User: A loop proline sits beside a hydrophobic patch on my target, the transcriptional regulatory protein TdiR from Alphaproteobacteria. What does a minibinder need at this site?

Target sequence: MSETSIIAIVDDDLAIREALDDLIRSLGYESLLFASAEEFLRFQPRSSVSCMVVDVKMSGLSGIELQRRLNQEADRPPMIFMTSYHDDRTRAAAMDGGALAFLGKPVDLGKLIRCIEEAMQP

Starting binder: MTPLEKAFIENKNREVKPFLHYLFTQAAKEPFESEKAKQEFIADQIVQIGKIALKRVSELVARLAAAQ

Co-folded model of the target and the binder:
Amino acid sequence: MSETSIIAIVDDDLAIREALDDLIRSLGYESLLFASAEEFLRFQPRSSVSCMVVDVKMSGLSGIELQRRLNQEADRPPMIFMTSYHDDRTRAAAMDGGALAFLGKPVDLGKLIRCIEEAMQP
Amino acid sequence: MTPLEKAFIENKNREVKPFLHYLFTQAAKEPFESEKAKQEFIADQIVQIGKIALKRVSELVARLAAAQ
């Protein structure tokens, strides 16, 4: 069994964070939960995070703004975005910023799991 | 039913709960165009969860066979 990879969950909805935590742990990963982009930005060491699952729409900084902040730094984990409403411009911004995936809500579980597994490939 | 088969079935059931937890949590929070659209999404995702669970059971069987 490989060393446990850490997935950061960034979503301002407590119920969603808890449900994603359950799901991600059931896949065999560890998770760290963040209620906001600002909370994640205060976390160190970010290099310990193997992948992020990030809601685009949040109170405070959005997921896209979080990505821009992280791109200014050396610690840029692969990012999977989730959004209730996506347009081509927002999707393009996320993908140009290096996002692994951009998933529309309600999130397809098969797609989410495949994206996570791809991010965790050695 | 053998003890192995029983453990198999119980393990499979435990693996499904976190998937259902997330599925129904997001279904309760996301707007859908209609109740029909919501029900169709849930049904589709339950099928996906079943496929995932079956695949994980198959992988478990393979590991148990290899451990003999």
């Amino acid at each position: 069994m490989s060393e446990t990879s850490i997935i950061a969950i960034v979503d301002d909805d407590l119920a969603i964070r808890e449900a994603l935590d359950d799901l991600i742990r059931s896949l065999g990963y560890e998770s760290l939960l963040f209620a906001s982009a600002e909370e994640f930005l205060r976390f160190q060491p970010r290099s310990s995070v193997s992948c992020m699952v990030v809601d685009v729409k949040m109170s405070g900084l959005s997921g896209i703004e979080l990505q821009r902040r992280l791109n200014q730094e050396a610690d840029r984990p692969p990012m999977i975005f989730m959004t209730s409403y996506h347009d081509d411009r927002t999707r393009a911004a996320a993908m140009d910023g290096g996002a692994l995936a951009f998933l529309g809500k309600p999130v397809d579980l098969g797609k989410l799991i495949r994206c996570i597994e791809e991010a965790m490939q050695p | 039913m053998t003890p192995l088969e029983k453990a198999f079935i119980e393990n499979k059931n435990r693996e499904v709960k976190p998937f259902l937890h997330y599925l129904f949590t997001q279904a309760a929070k996301e707007p859908f165009e209609s109740e029909k659209a919501k029900q169709e999404f849930i049904a589709d995702q339950i099928v996906q969860i079943g496929k995932i669970a079956l695949k994980r059971v198959s992988e478990l069987v393979a590991r148990l066979a290899a451990a003999q």

Advisor: That proline is target Pro106. The binder's first helix lies across the neighbouring patch, which includes target Ala19, Leu20, Leu23 and Leu109, while its loop and second helix gather around the proline. All structures and outcomes here are computed predictions, untested by experiment.

User: The first step edits the binder with Tyr22Ser/Gln45Ser. What happens?

Advisor: Tyr22, in the first helix, rests against target Ala19, Leu20, Leu23 and Leu109. Gln45, in the second, hydrogen-bonds to target Asp108 and the Leu109 backbone. By the model, the variant is far less likely to bind, so the start is retained. No reliable placement emerges. Serine is probably too short for these contacts, though the two losses cannot be separated.

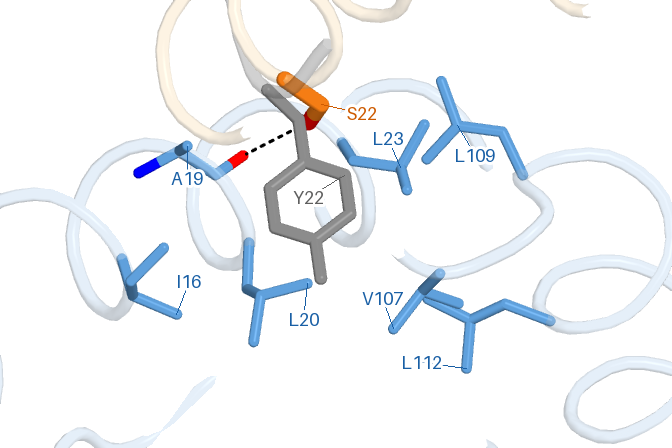
Tyr22Ser, with the old side chain gray, the new one orange, and target residues including Leu20, Leu23 and Leu109 blue. Here and below, any dashes link polar atoms that lie close in one sampled model; the text follows the consensus of the predictions, so the two can differ.

User: What about Lys55Arg, in the second helix?

Advisor: Lys55 has no lasting contact with the target. The predicted chance of binding is about the same, and the edit is set aside. Arginine forms a salt bridge with target Glu117, perhaps too exposed to water to add much.

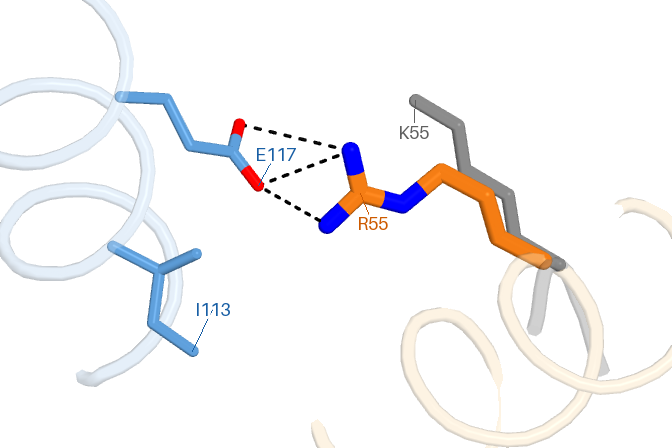
Lys55Arg beside target Ile113 and Glu117.

User: And Phe41Ile, in the same helix?

Advisor: Phe41 lies against target Pro106. Binding becomes far less likely in the model, so phenylalanine stays. The variant has no dependable pose. Aromatic faces stack well on proline rings, which a branched isoleucine may be unable to imitate.

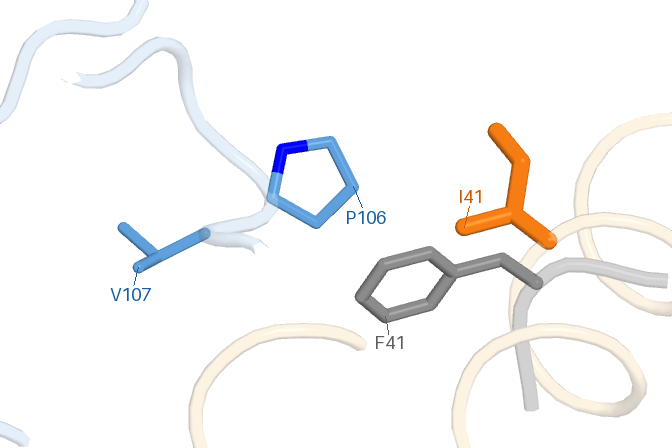
Phe41Ile with target Pro106 and Val107.

User: How does Glu15Gln/Phe19Met fare?

Advisor: Both are in the first helix, where Glu15 makes no steady contact and Phe19 meets target Leu23, Leu27 and Ile113. This variant is more likely to bind, by the model, and becomes the best design so far. Gln15 grazes target Ser26, and Met19 settles on target Leu109. Binder Tyr22 also reaches target Leu112, and binder Arg56 gains a salt bridge to target Glu117. Flexible methionine may let the helices seat better, but this step does not isolate it.

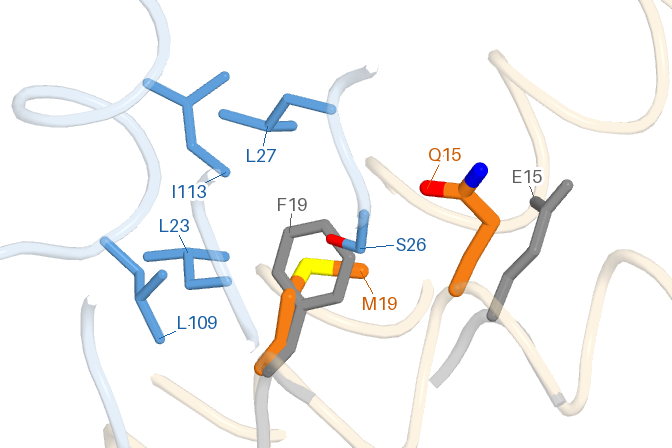
Glu15Gln/Phe19Met with target Leu23, Ser26, Leu27, Leu109 and Ile113.

User: What does adding Lys12Tyr do?

Advisor: Lys12, in the first helix, has no regular partner on the target. The model finds binding more likely, so this edit joins the previous two in the best design so far. Tyrosine has no regular partner either. Binder Met19 picks up target Leu23, while binder His21 loses its hydrogen bond to target Asp22 and binder Tyr22 leaves target Leu112. These contacts do not explain the gain.

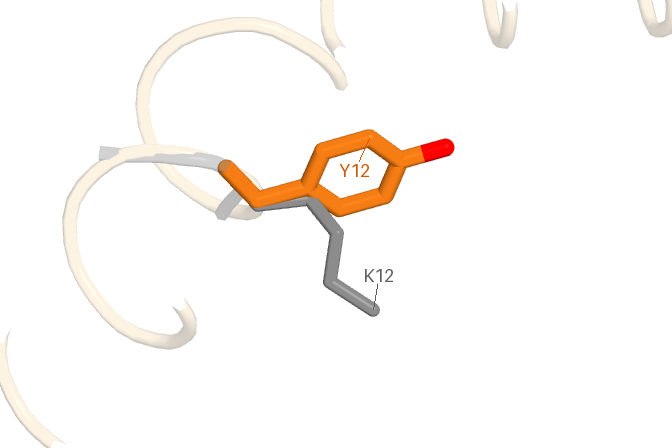
Lys12Tyr, with no target residue near enough to draw.

User: Suppose Gln15Glu restores the glutamate?

Advisor: In the best design so far, Gln15 hydrogen-bonds to the backbone of target Ser26. The reversal is predicted to be about as likely to bind, and glutamine stays. Glutamate only brushes that serine. The bond therefore seems dispensable, which points to Phe19Met as the likelier source of the earlier paired gain.

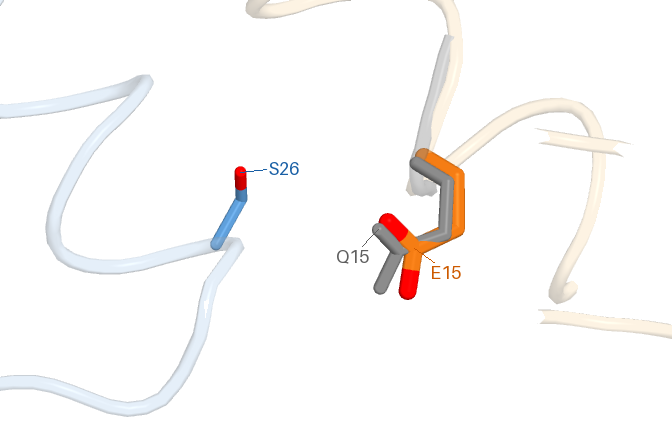
Gln15Glu next to target Ser26.

User: What comes of Lys29Ala/Ile52Tyr?

Advisor: Lys29, in the first helix, leans on target Ile16 and forms a salt bridge with target Asp13. Ile52, in the second, contacts target Ile113. The pair leaves the design less likely to bind, by the model, and is dropped. Ala29 scarcely reaches target Ile16, while Tyr52 touches target Leu27 and Ile113 and hydrogen-bonds to Glu117. Losing the salt bridge may outweigh those additions, although the bulky tyrosine could also be responsible.

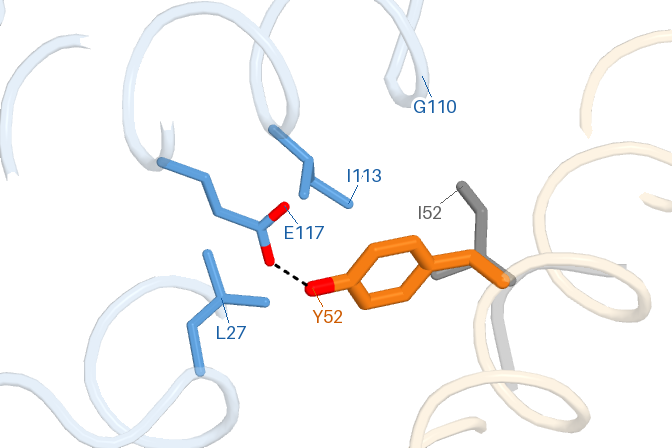
Ile52Tyr with target Leu27, Gly110, Ile113 and Glu117.

User: And Tyr22Pro/Glu30Arg?

Advisor: Tyr22 now covers target Ile16, Ala19, Leu20, Leu23 and Leu109. Glu30, in the binder's loop, hydrogen-bonds to target Ser84 and lies along Lys105 and Pro106. The model makes binding far less likely, and neither edit is kept. Pro22 loses target Ile16 and Leu20, and Arg30 puts a positive charge near target Lys105. A poorly filled patch, a helix strained by proline and charge repulsion could each contribute.

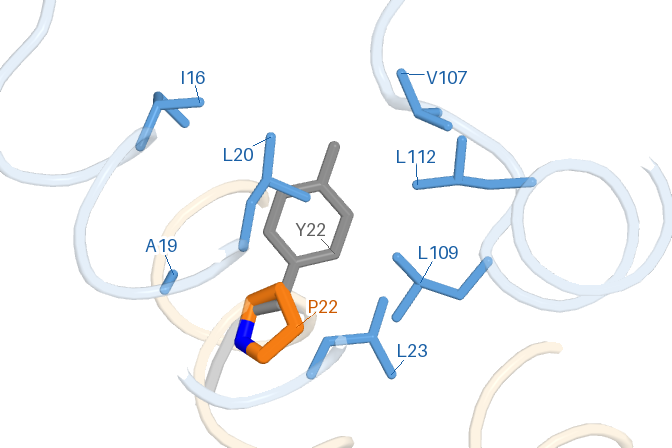
Tyr22Pro among target residues including Ile16, Leu20, Leu23 and Leu109.

User: What about Leu23His in the binder's first helix?

Advisor: This leucine only skims target Leu109. With histidine, the design is predicted to be less likely to bind, so leucine remains. His23 holds no steady target contact. A polar ring may be a poor fit at the edge of a hydrophobic interface, even where direct contact is slight.

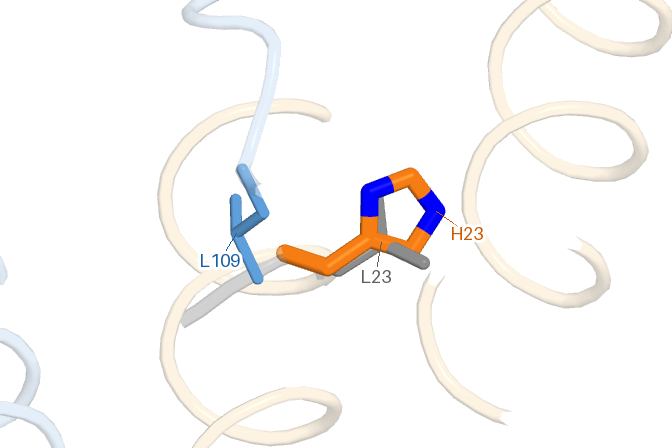
Binder Leu23His near target Leu109.

User: How does Lys55Arg behave on the best design so far?

Advisor: Lys55 still lacks a consistent partner. The modelled likelihood of binding again hardly moves, and lysine stays. The salt bridge to target Glu117 reappears, so in both backgrounds an extra charge pair brings no evident benefit.

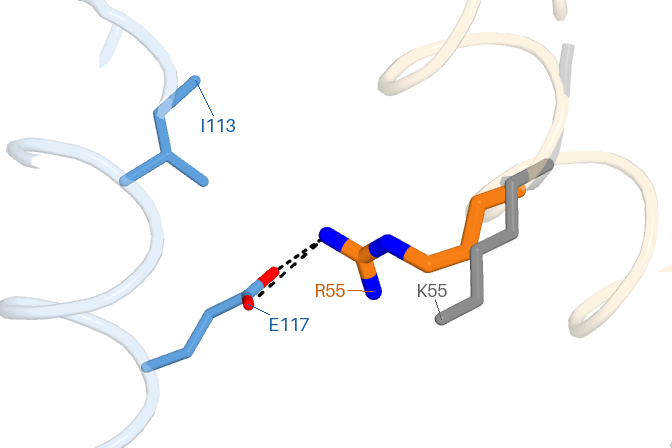
Lys55Arg with target Ile113 and Glu117.

User: What happens with His21Asn?

Advisor: His21, in the first helix, sits against target Ala19. Binding is about equally likely, by the model, and the edit is not carried forward. Asparagine makes only glancing contact with that alanine, suggesting that little depends on this packing.

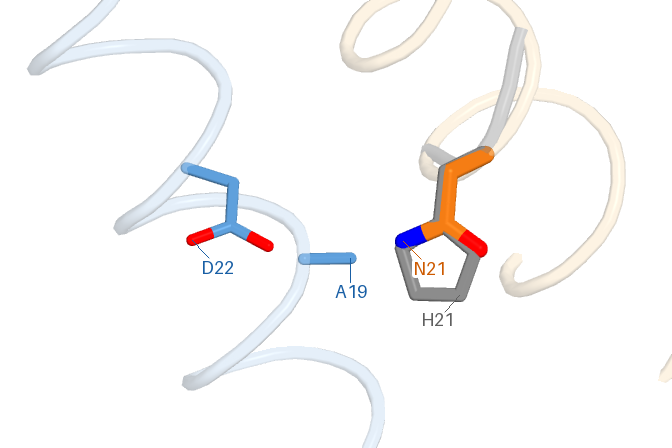
His21Asn beside target Ala19 and Asp22.

User: And His21Phe/Gln48Met?

Advisor: His21 touches target Ala19, while Gln48, in the second helix, hydrogen-bonds to target Asp108. The predicted prospects are essentially unchanged, so neither edit is adopted. Phe21 keeps the alanine contact, Met48 meets target Gly110, and binder Asp44 is no longer near the like charge of target Asp108. Both positions may be tolerant, or small effects may cancel.

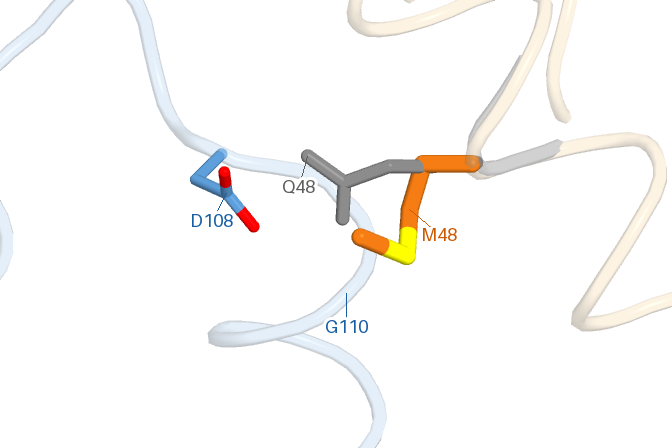
Gln48Met with target Asp108 and Gly110.

User: What does Tyr22Lys/Phe41Trp do?

Advisor: Tyr22 spans the hydrophobic patch from target Ile16 to Leu109, and Phe41 rests on target Pro106. By the model, this variant is far less likely to bind, and it is discarded. It cannot be placed with confidence. Lysine would bring a charge into nonpolar surroundings, and tryptophan may be too large beside the proline, but either could be the main cause.

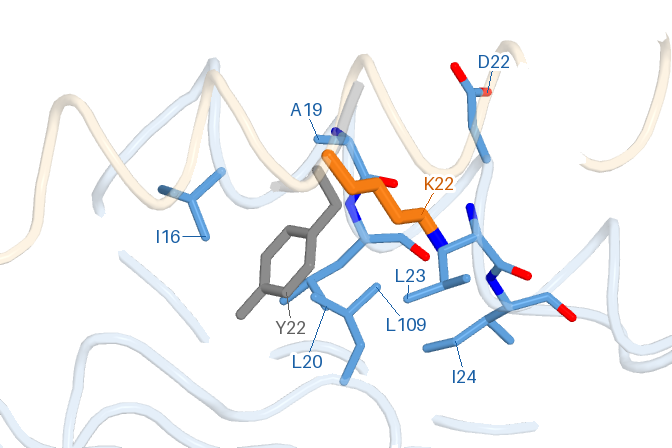
Tyr22Lys laid onto the earlier design's pose, with target residues including Leu20, Leu23 and Leu109.

User: How about Lys29Arg?

Advisor: Lys29 pairs with target Asp13 and lies against Ile16. The model sees about the same chance of binding, so lysine is retained. Arginine preserves both the packing and the salt bridge, which suggests that either long, positive side chain serves.

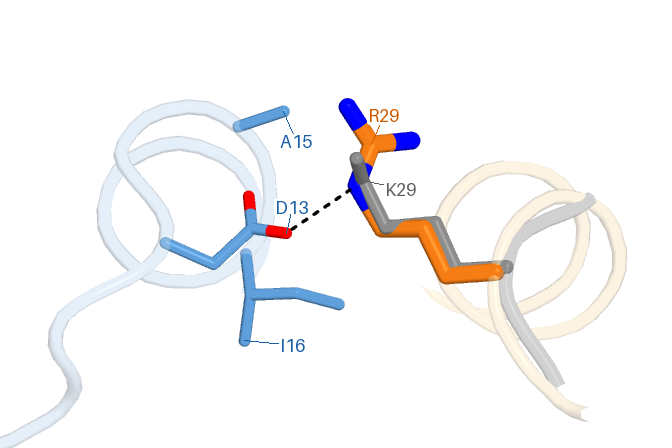
Lys29Arg with target Asp13, Ala15 and Ile16.

User: And Glu30Met, in the loop?

Advisor: Glu30 hydrogen-bonds to target Ser84 and contacts Lys105 and Pro106. The variant is neither clearly more nor less likely to bind in the model, and glutamate stays. Methionine gives up the hydrogen bond but keeps the packing. Arginine kept that packing too, so any harm it did earlier may have come from its charge.

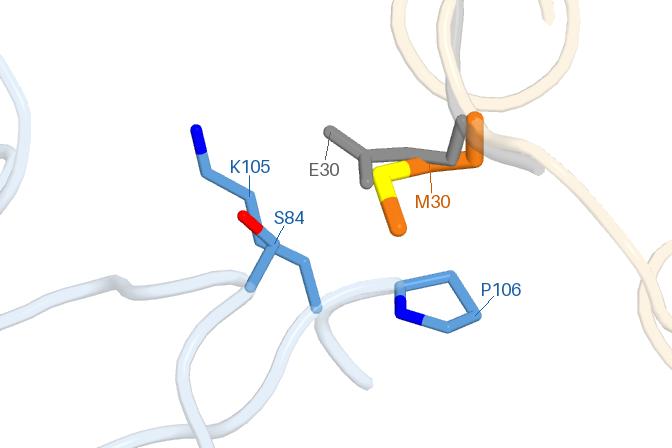
Glu30Met with target Ser84, Lys105 and Pro106.

User: What does Pro18Gly do?

Advisor: Pro18, in the first helix, presses on target Asp22 and Ser26. The edit makes binding more likely, by the model, and is kept. Glycine lightly touches target Ala19, Asp22, Leu23 and Ser26. Binder Arg14 now reaches target Ser26, binder Met19 adds target Ile113, and binder His21 regains its hydrogen bond to target Asp22, while binder Gln15 loses its bond to the serine's backbone. Removing the proline ring may let the helix settle closer.

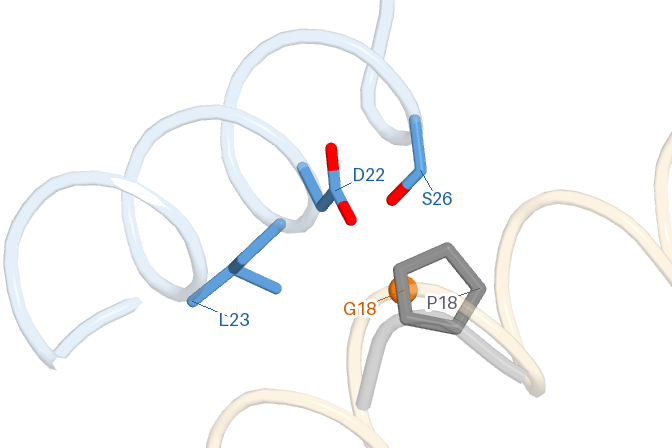
Pro18Gly facing target Asp22, Leu23 and Ser26.

User: Which design is best overall?

Advisor: The one carrying Lys12Tyr/Glu15Gln/Pro18Gly/Phe19Met. By the model, it is far more likely to bind than the start, and its interface is predicted with confidence.

Final sequence: MTPLEKAFIENYNRQVKGMLHYLFTQAAKEPFESEKAKQEFIADQIVQIGKIALKRVSELVARLAAAQ

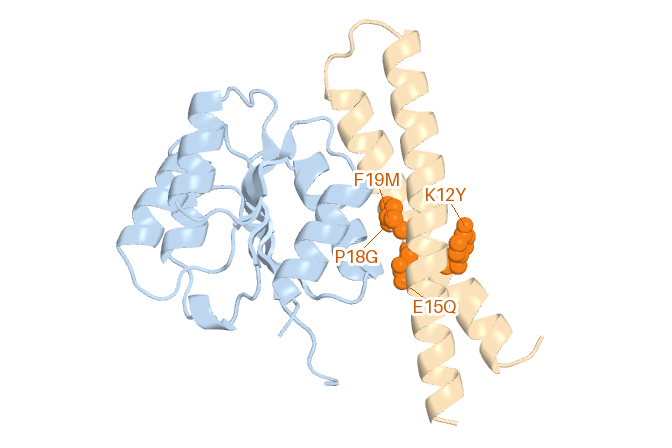
The final complex, with the target pale blue, the binder pale orange and side chains that differ from the start as orange spheres.

User: So what does this target want from a binder?

Advisor: The predictions favor a large aromatic, binder Tyr22, on the patch around target Leu20, Leu23 and Leu109, and binder Phe41 against target Pro106. The evidence for Phe41 is more direct, since Tyr22 is only ever edited with a partner. Nonpolar binder residues Met19, Leu23, Ile49 and Ile52 extend the packing, and glycine is preferred to proline at binder position 18. Binder Tyr12 is also favored, for no reason the contacts reveal.

Around that core, the favored design has a long positive side chain at position 29 for target Asp13. Its Gln26 and Gln45 hydrogen-bond to the backbone of target Val107 and Leu109 respectively, though neither is tested alone. Binder positions 15, 21, 30, 48 and 55 accept some substitutions with little predicted effect.

The predictions argue against isoleucine at binder position 41 and histidine at 23. Less certainly, because the edits come in pairs, they also disfavor a small, charged or helix-breaking residue at 22, alanine at 29, tryptophan at 41, and a positive charge at 30 beside target Lys105.